Target: bacterial small ribosomal subunit protein bS20.

Target sequence: MANTKQAKKRVRQAEKHRQHNASMRSMLRTYIKKVAAAITTGDQQVALSALREATPVIDSMVNKKIIHRNKAARHKSRLTAHIKKMGEQSSAAASK

Starting nanobody, numbered sequentially: QVQLQESGGGLVQPGGSLRLSCTASESISSFRAIGWYRQISGKERELVARIITRIGMIDYSDSVKGRFTITRDNTKNTVYLQMNSLKRGDTAVYYCNAILLRRGELSSIWGQGTQVTVSS

Computed backbone of the complex, before any changes:
């Protein structure tokens, strides 16, 4: 049977854990936003750099079970494919 | 271990301004993010403003956009929060927060907080 002091400690720790996870998810959304904006403006190097910076953050979040491994893999794959298409479209336009 | 020290809090009238400072015990250029959260009495901590250092993005909460500005000085290992047009609803304890990625592990470091009170 937990006393009131231990119950308050557990509530405070749960709040810190939830705040940490929410902060990490928010940061990941900002990384993804940066990549998406660079794709929209056609700046492939900025998109690649932002994805490169996001990758170790995504990997740590998967290890901590903040996001599911399959969701992280789909995010990486989809963004990589979009960035690759930017290079193909730019090259095709230049050769016309 | 990384330590964060806040300063600059105080009592101010509505419409007034304050500038908060947060000094880190090591280089802030190595952090993944650094910024400010606040805790309004009876509520959970909420993001105020944050620099995501490696990609040059700044996050502001909607409630402070246009009124608060976050900046950094890497040579002093310090981030600043300029708070303008303060409202009574901005009364809170303001906490500095840093996010580090070391050996593949994200961790979150907090300061002890500085009180901002907006009252006439």

All structures and outcomes described here were computed, and none was measured experimentally.

## Variant 1: I52V+L106E

In the binder, I52 (CDR2) rested against target M27, T30 and Y31, while L106 (CDR3) contacted target M24 and S60 and hydrogen-bonded to S60 through its backbone. Versus the incumbent, the best design so far, I52V+L106E was predicted to bind far worse. It could not be placed reliably on the target. Burying a carboxylate beside methionine was a plausible cost, although the edits were not separated.

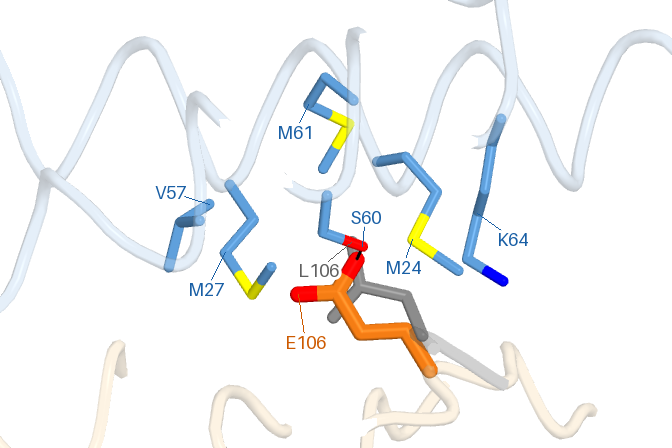
L106E near target M24, S60 and M61, with the old side chain in gray, the new one in orange and target residues in blue. These views use one predicted model apiece and draw its polar contacts as dashes; the description keeps to bonds found in a majority of the models.

## Variant 2: I55V+M57L

In CDR2, I55 lay against target Y31, K34, A50 and E53, and M57 against target T30 and K34. These edits appeared to leave predicted affinity much lower. V55 retained only E53, losing a backbone hydrogen bond to K34 as well, and L57 retained only K34. Both replacements were hydrophobic but shorter, suggesting that reach mattered here.

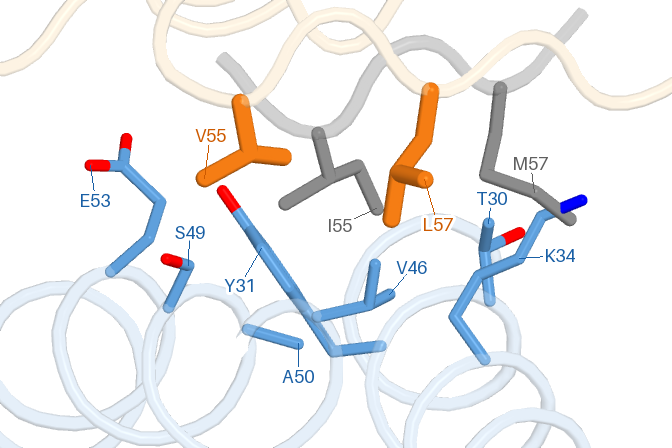
I55V+M57L with target T30, Y31, K34, A50 and E53.

## Variant 3: R54Y+L101M

R54 (CDR2) formed a salt bridge with target E53, and L101 (CDR3) touched target P56. The variant's computed affinity came out far behind the incumbent's. Y54 still touched E53 but lacked a charge to pair with it, while M101 added target V57. Binder Y37 and R50 also lost hydrogen bonds to target S23. The lost polar interactions may have outweighed the extra packing.

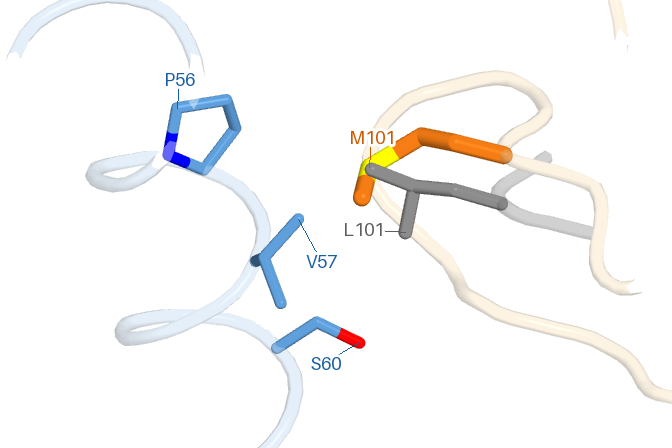
L101M with target P56, V57 and S60.

## Variant 4: G104Y+E105D

In CDR3, the G104 backbone hydrogen-bonded to target S60, and E105 paired with target K64. With G104Y+E105D, the binder ranked alongside the incumbent in predicted binding. Both interactions survived, probably because the first required no particular side chain and the second only a carboxylate.

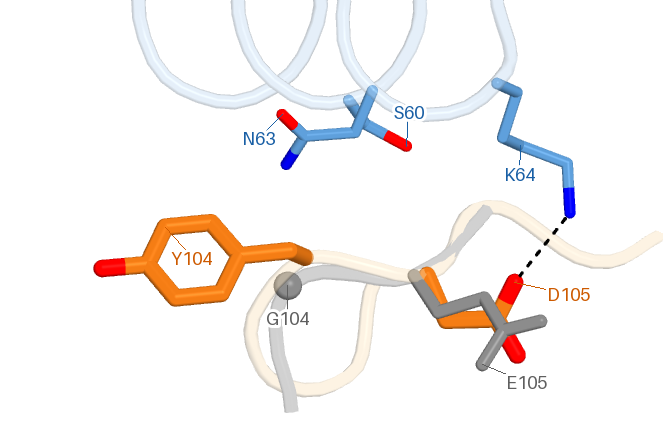
G104Y+E105D with target S60, N63 and K64.

## Variant 5: L106F+S108H

L106 sat against target M24 and S60, while S108, also in CDR3, only grazed target H20. Versus the incumbent, the variant was predicted to bind about equally well. F106 additionally reached target M27, P56 and V57, but H108 merely brushed target H20 and S23. Binder R32 and G104 each lost a hydrogen bond, and I99 lost target M24, which may have offset the ring's wider coverage.

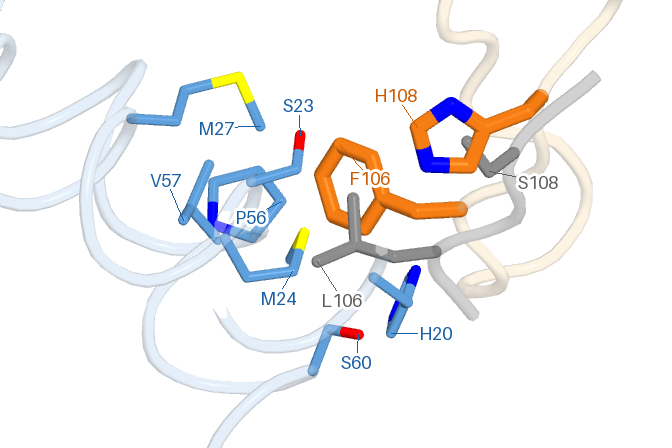
L106F+S108H with target H20, M24, M27, P56, V57 and S60.

## Variant 6: A33E

Binder A33 (CDR1) made marginal contact with target M27. A33E left the modelled affinity much lower, and no dependable binding geometry emerged. The larger, charged side chain probably could not be accommodated against the nonpolar methionine.

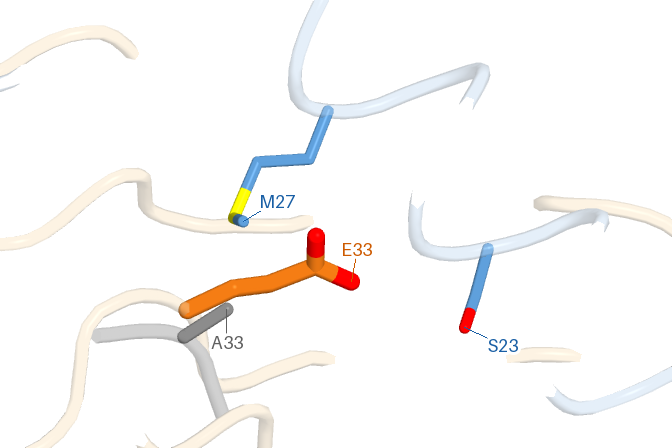
A33E with target S23 and M27.

## Variant 7: I52R

I52 occupied the surface formed by target M27, T30 and Y31. Set against the incumbent, I52R came out far behind in predicted affinity. R52 kept only M27 and brought its positive charge near target K34, while binder R32 lost its salt bridge and hydrogen bond to target E53. Repulsion and excess bulk were likely causes.

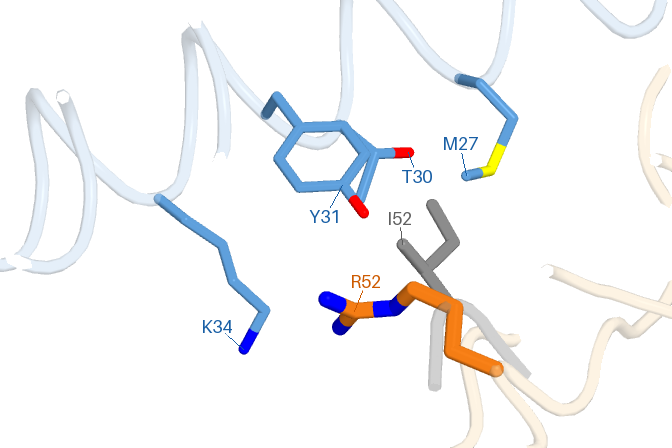
I52R with target M27, T30, Y31 and K34.

## Variant 8: S108V

S108 had little contact beyond the edge of target H20. With S108V, the binder ranked above the incumbent in predicted binding and replaced it. V108 packed against target H20 and M24, and binder A33 settled against target M27. Although binder Y37 and R50 lost their hydrogen bonds to target S23, R50 gained one to the target S26 backbone. A compact nonpolar group apparently filled space that serine had left open.

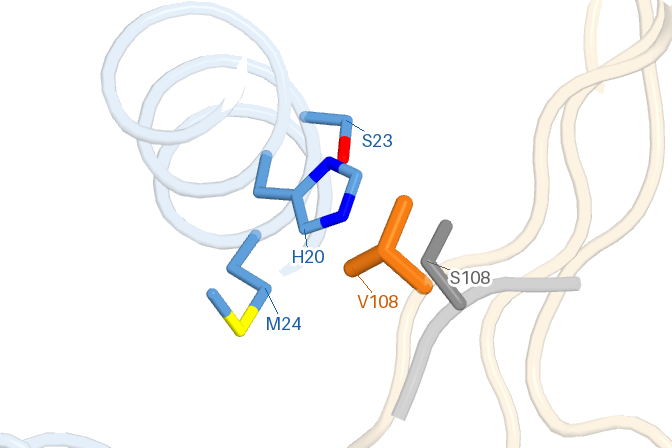
S108V with target H20, S23 and M24.

## Variant 9: I55Y

In the new incumbent, I55 contacted target T30, Y31, K34 and E53. I55Y was predicted to bind far worse. Y55 kept K34, reached target S49 and A50, and hydrogen-bonded to the A50 backbone, but gave up the other contacts. Binder I52 also lost target M27. The ring seemed unable to fit where isoleucine had sat.

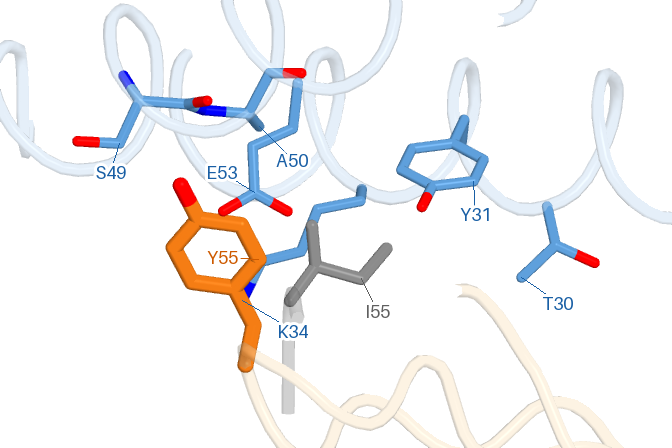
I55Y with target Y31, K34, S49, A50 and E53.

## Variant 10: I52A+L100S

I52 touched target M27, T30 and Y31, whereas L100 (CDR3) had no persistent target contact. The pair appeared to leave predicted affinity higher, and both edits were carried forward. A52 touched only Y31, and S100 remained off the interface. However, binder R32 gained a backbone hydrogen bond to target Y31, R54 packed against that same tyrosine, and R50 against target T30, while I55 lost its hydrogen bond to target K34. A smaller residue 52 may have let its neighbours approach, though L100S could also have contributed.

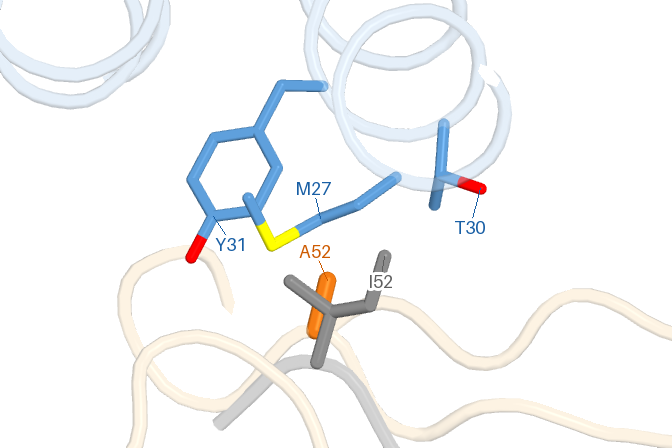
I52A with target M27, T30 and Y31.

## Variant 11: A52R+V108Y

A52 rested on target Y31, and V108 on target H20 and M24. The variant's computed affinity fell far behind the incumbent's, and its position on the target was uncertain. Arginine at 52 had already fared poorly alone, so the result said little about tyrosine at 108.

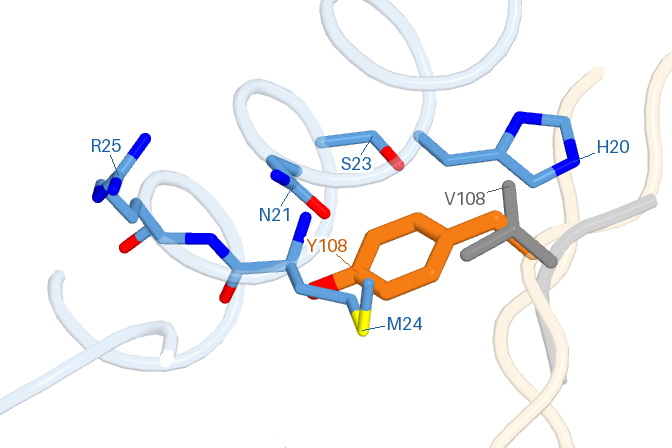
V108Y near target H20, S23 and M24, with the variant superimposed on the earlier design's pose.

## Variant 12: I55T+N97R

I55 contacted target Y31, K34, A50 and E53, while N97 (CDR3) only skimmed target S23. With I55T+N97R, the binder ranked far below the incumbent in predicted binding. No trustworthy complex was obtained. Threonine may have covered too little of the isoleucine's site, or arginine may have crowded the target helix.

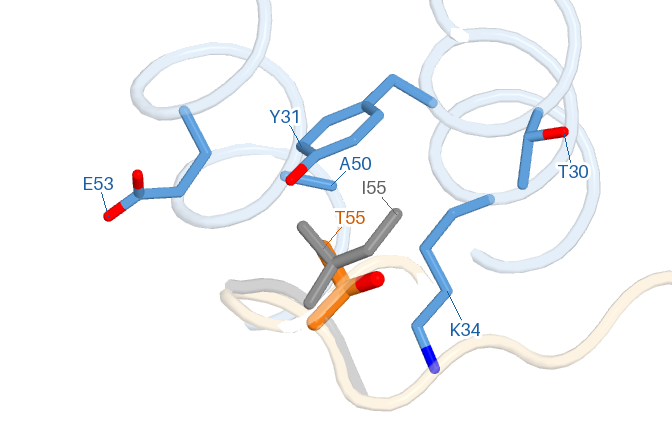
I55T near target Y31, K34, A50 and E53, with the variant superimposed on the earlier design's pose.

## Variant 13: A33S+R50H

Binder A33 touched target M27, and R50 (CDR2) lay along target S26, M27 and T30, hydrogen-bonding to S26 and T30. The variant was predicted to bind better and became the incumbent. S33 kept M27, while H50 kept the packing and the T30 hydrogen bond but not the bonds to S26. Binder L106 additionally reached M27. Replacing a partly buried charge with a compact ring may have helped, but neither edit was tested alone.

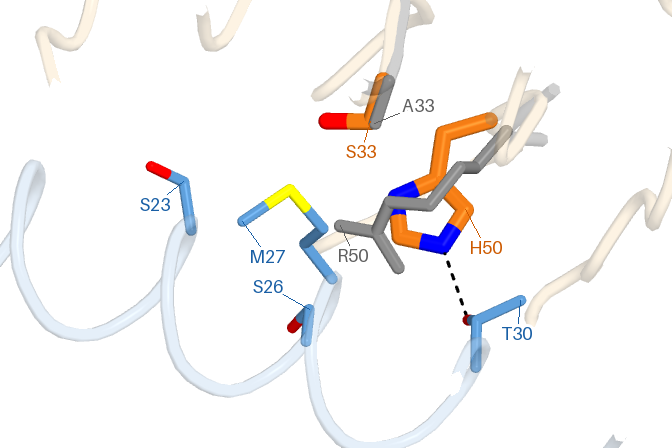
A33S+R50H with target S23, S26, M27 and T30.

## Variant 14: S33N+R54K

Binder S33 touched target M27, while R54 contacted target Y31 and formed a salt bridge with target E53. These edits seemed to leave predicted affinity about where it was, and were not retained. N33 kept M27, and K54 still touched Y31 and E53 but without the salt bridge. Binder Y37 gained a hydrogen bond to target S26, and H50 lost M27. The salt bridge thus appeared dispensable in this setting.

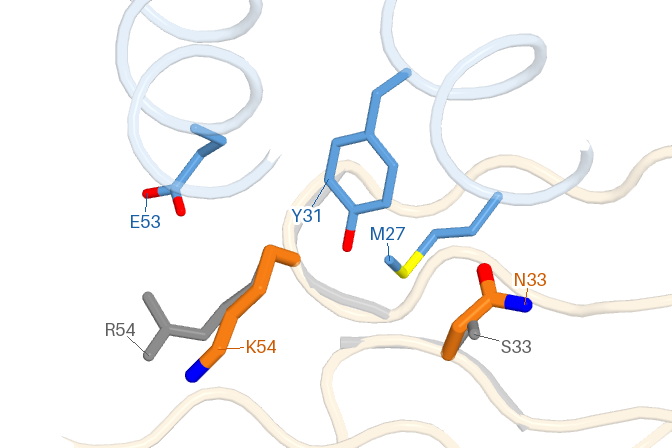
S33N+R54K with target M27, Y31 and E53.

## Variant 15: I55R

I55 was lodged among target Y31, K34, A50 and E53. The modelled affinity of I55R came out behind the incumbent's. The binder adopted a different pose, in which R55 made no lasting target contact. A long cation was probably ill suited to a partly nonpolar site bordered by K34.

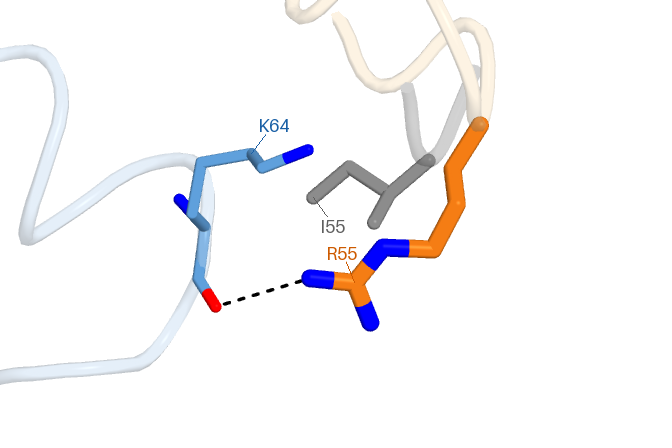
I55R with target K64, the old binder superimposed on the new pose.

## Variant 16: L101F+V108T

L101 touched target P56, and V108 touched target H20 and M24. With L101F+V108T, the binder ranked below the incumbent in predicted binding. F101 kept P56, and binder E105 gained a salt bridge to target K64, but T108 lost M24. Exchanging a valine methyl for a hydroxyl plausibly weakened this hydrophobic contact, although an effect of L101F could not be excluded.

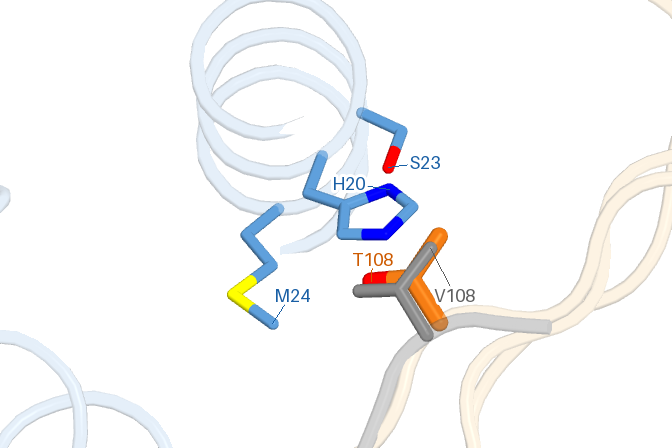
V108T with target H20, S23 and M24.

## Variant 17: A52F+D59Y

A52 lay against target T30 and Y31, while D59 (CDR2) hydrogen-bonded to target T30 and paired with target K33. Versus the incumbent, the variant was predicted to bind far worse. F52 touched target Y31 and K34, and Y59 lay against K33 and K34 without either polar interaction. Binder S33, E44 and H50 lost contacts with target M27, R18 and S26, respectively. The added bulk may have displaced the binder, compounding the loss of the carboxylate.

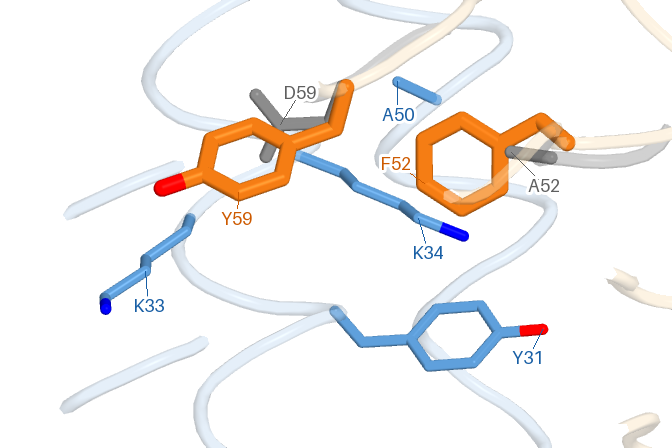
A52F+D59Y with target Y31, K33, K34 and A50, the old binder superimposed on the new pose.

## Final design

The best design was variant 13, carrying A33S+R50H+I52A+L100S+S108V. It was predicted to bind far better than the starting nanobody, with a confidently modelled interface.

Final sequence: QVQLQESGGGLVQPGGSLRLSCTASESISSFRSIGWYRQISGKERELVAHIATRIGMIDYSDSVKGRFTITRDNTKNTVYLQMNSLKRGDTAVYYCNAISLRRGELSVIWGQGTQVTVSS

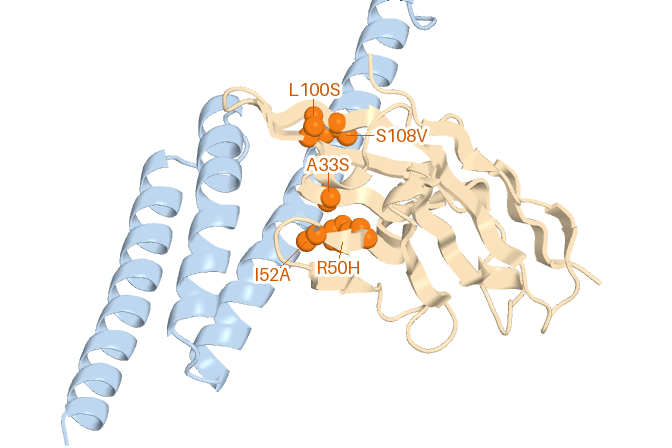
The final complex, with the target in pale blue, the binder in pale orange and side chains that differ from the start as orange spheres.

## What the predictions favored

The predictions favored close, largely nonpolar packing against the target's helices. Binder I55 was preferred to every replacement tried, consistent with a need for a mid-sized aliphatic side chain among target Y31, K34, A50 and E53. Valine at binder 108, covering target H20 and M24, gave the only gain attributable to a single edit. Binder 106 suited a hydrophobic residue, leucine or phenylalanine, against target M24 and M27.

Around target M27, T30 and Y31, the favored combination was compact: a small uncharged residue at binder 33, histidine at 50 and alanine at 52, although each gain came from paired edits. Charge suited the margins, where binder R32 and R54 paired with target E53, D59 with target K33, and E44 with target R18. Binder 104 and 105 appeared more permissive.

The clearest edits to avoid were glutamate at binder 33, arginine at 52, and tyrosine or arginine at 55. Paired edits also cautioned against an aromatic ring at 52, shortening 55, a charge at 106, threonine at 108, and replacing R54 or D59 with tyrosine.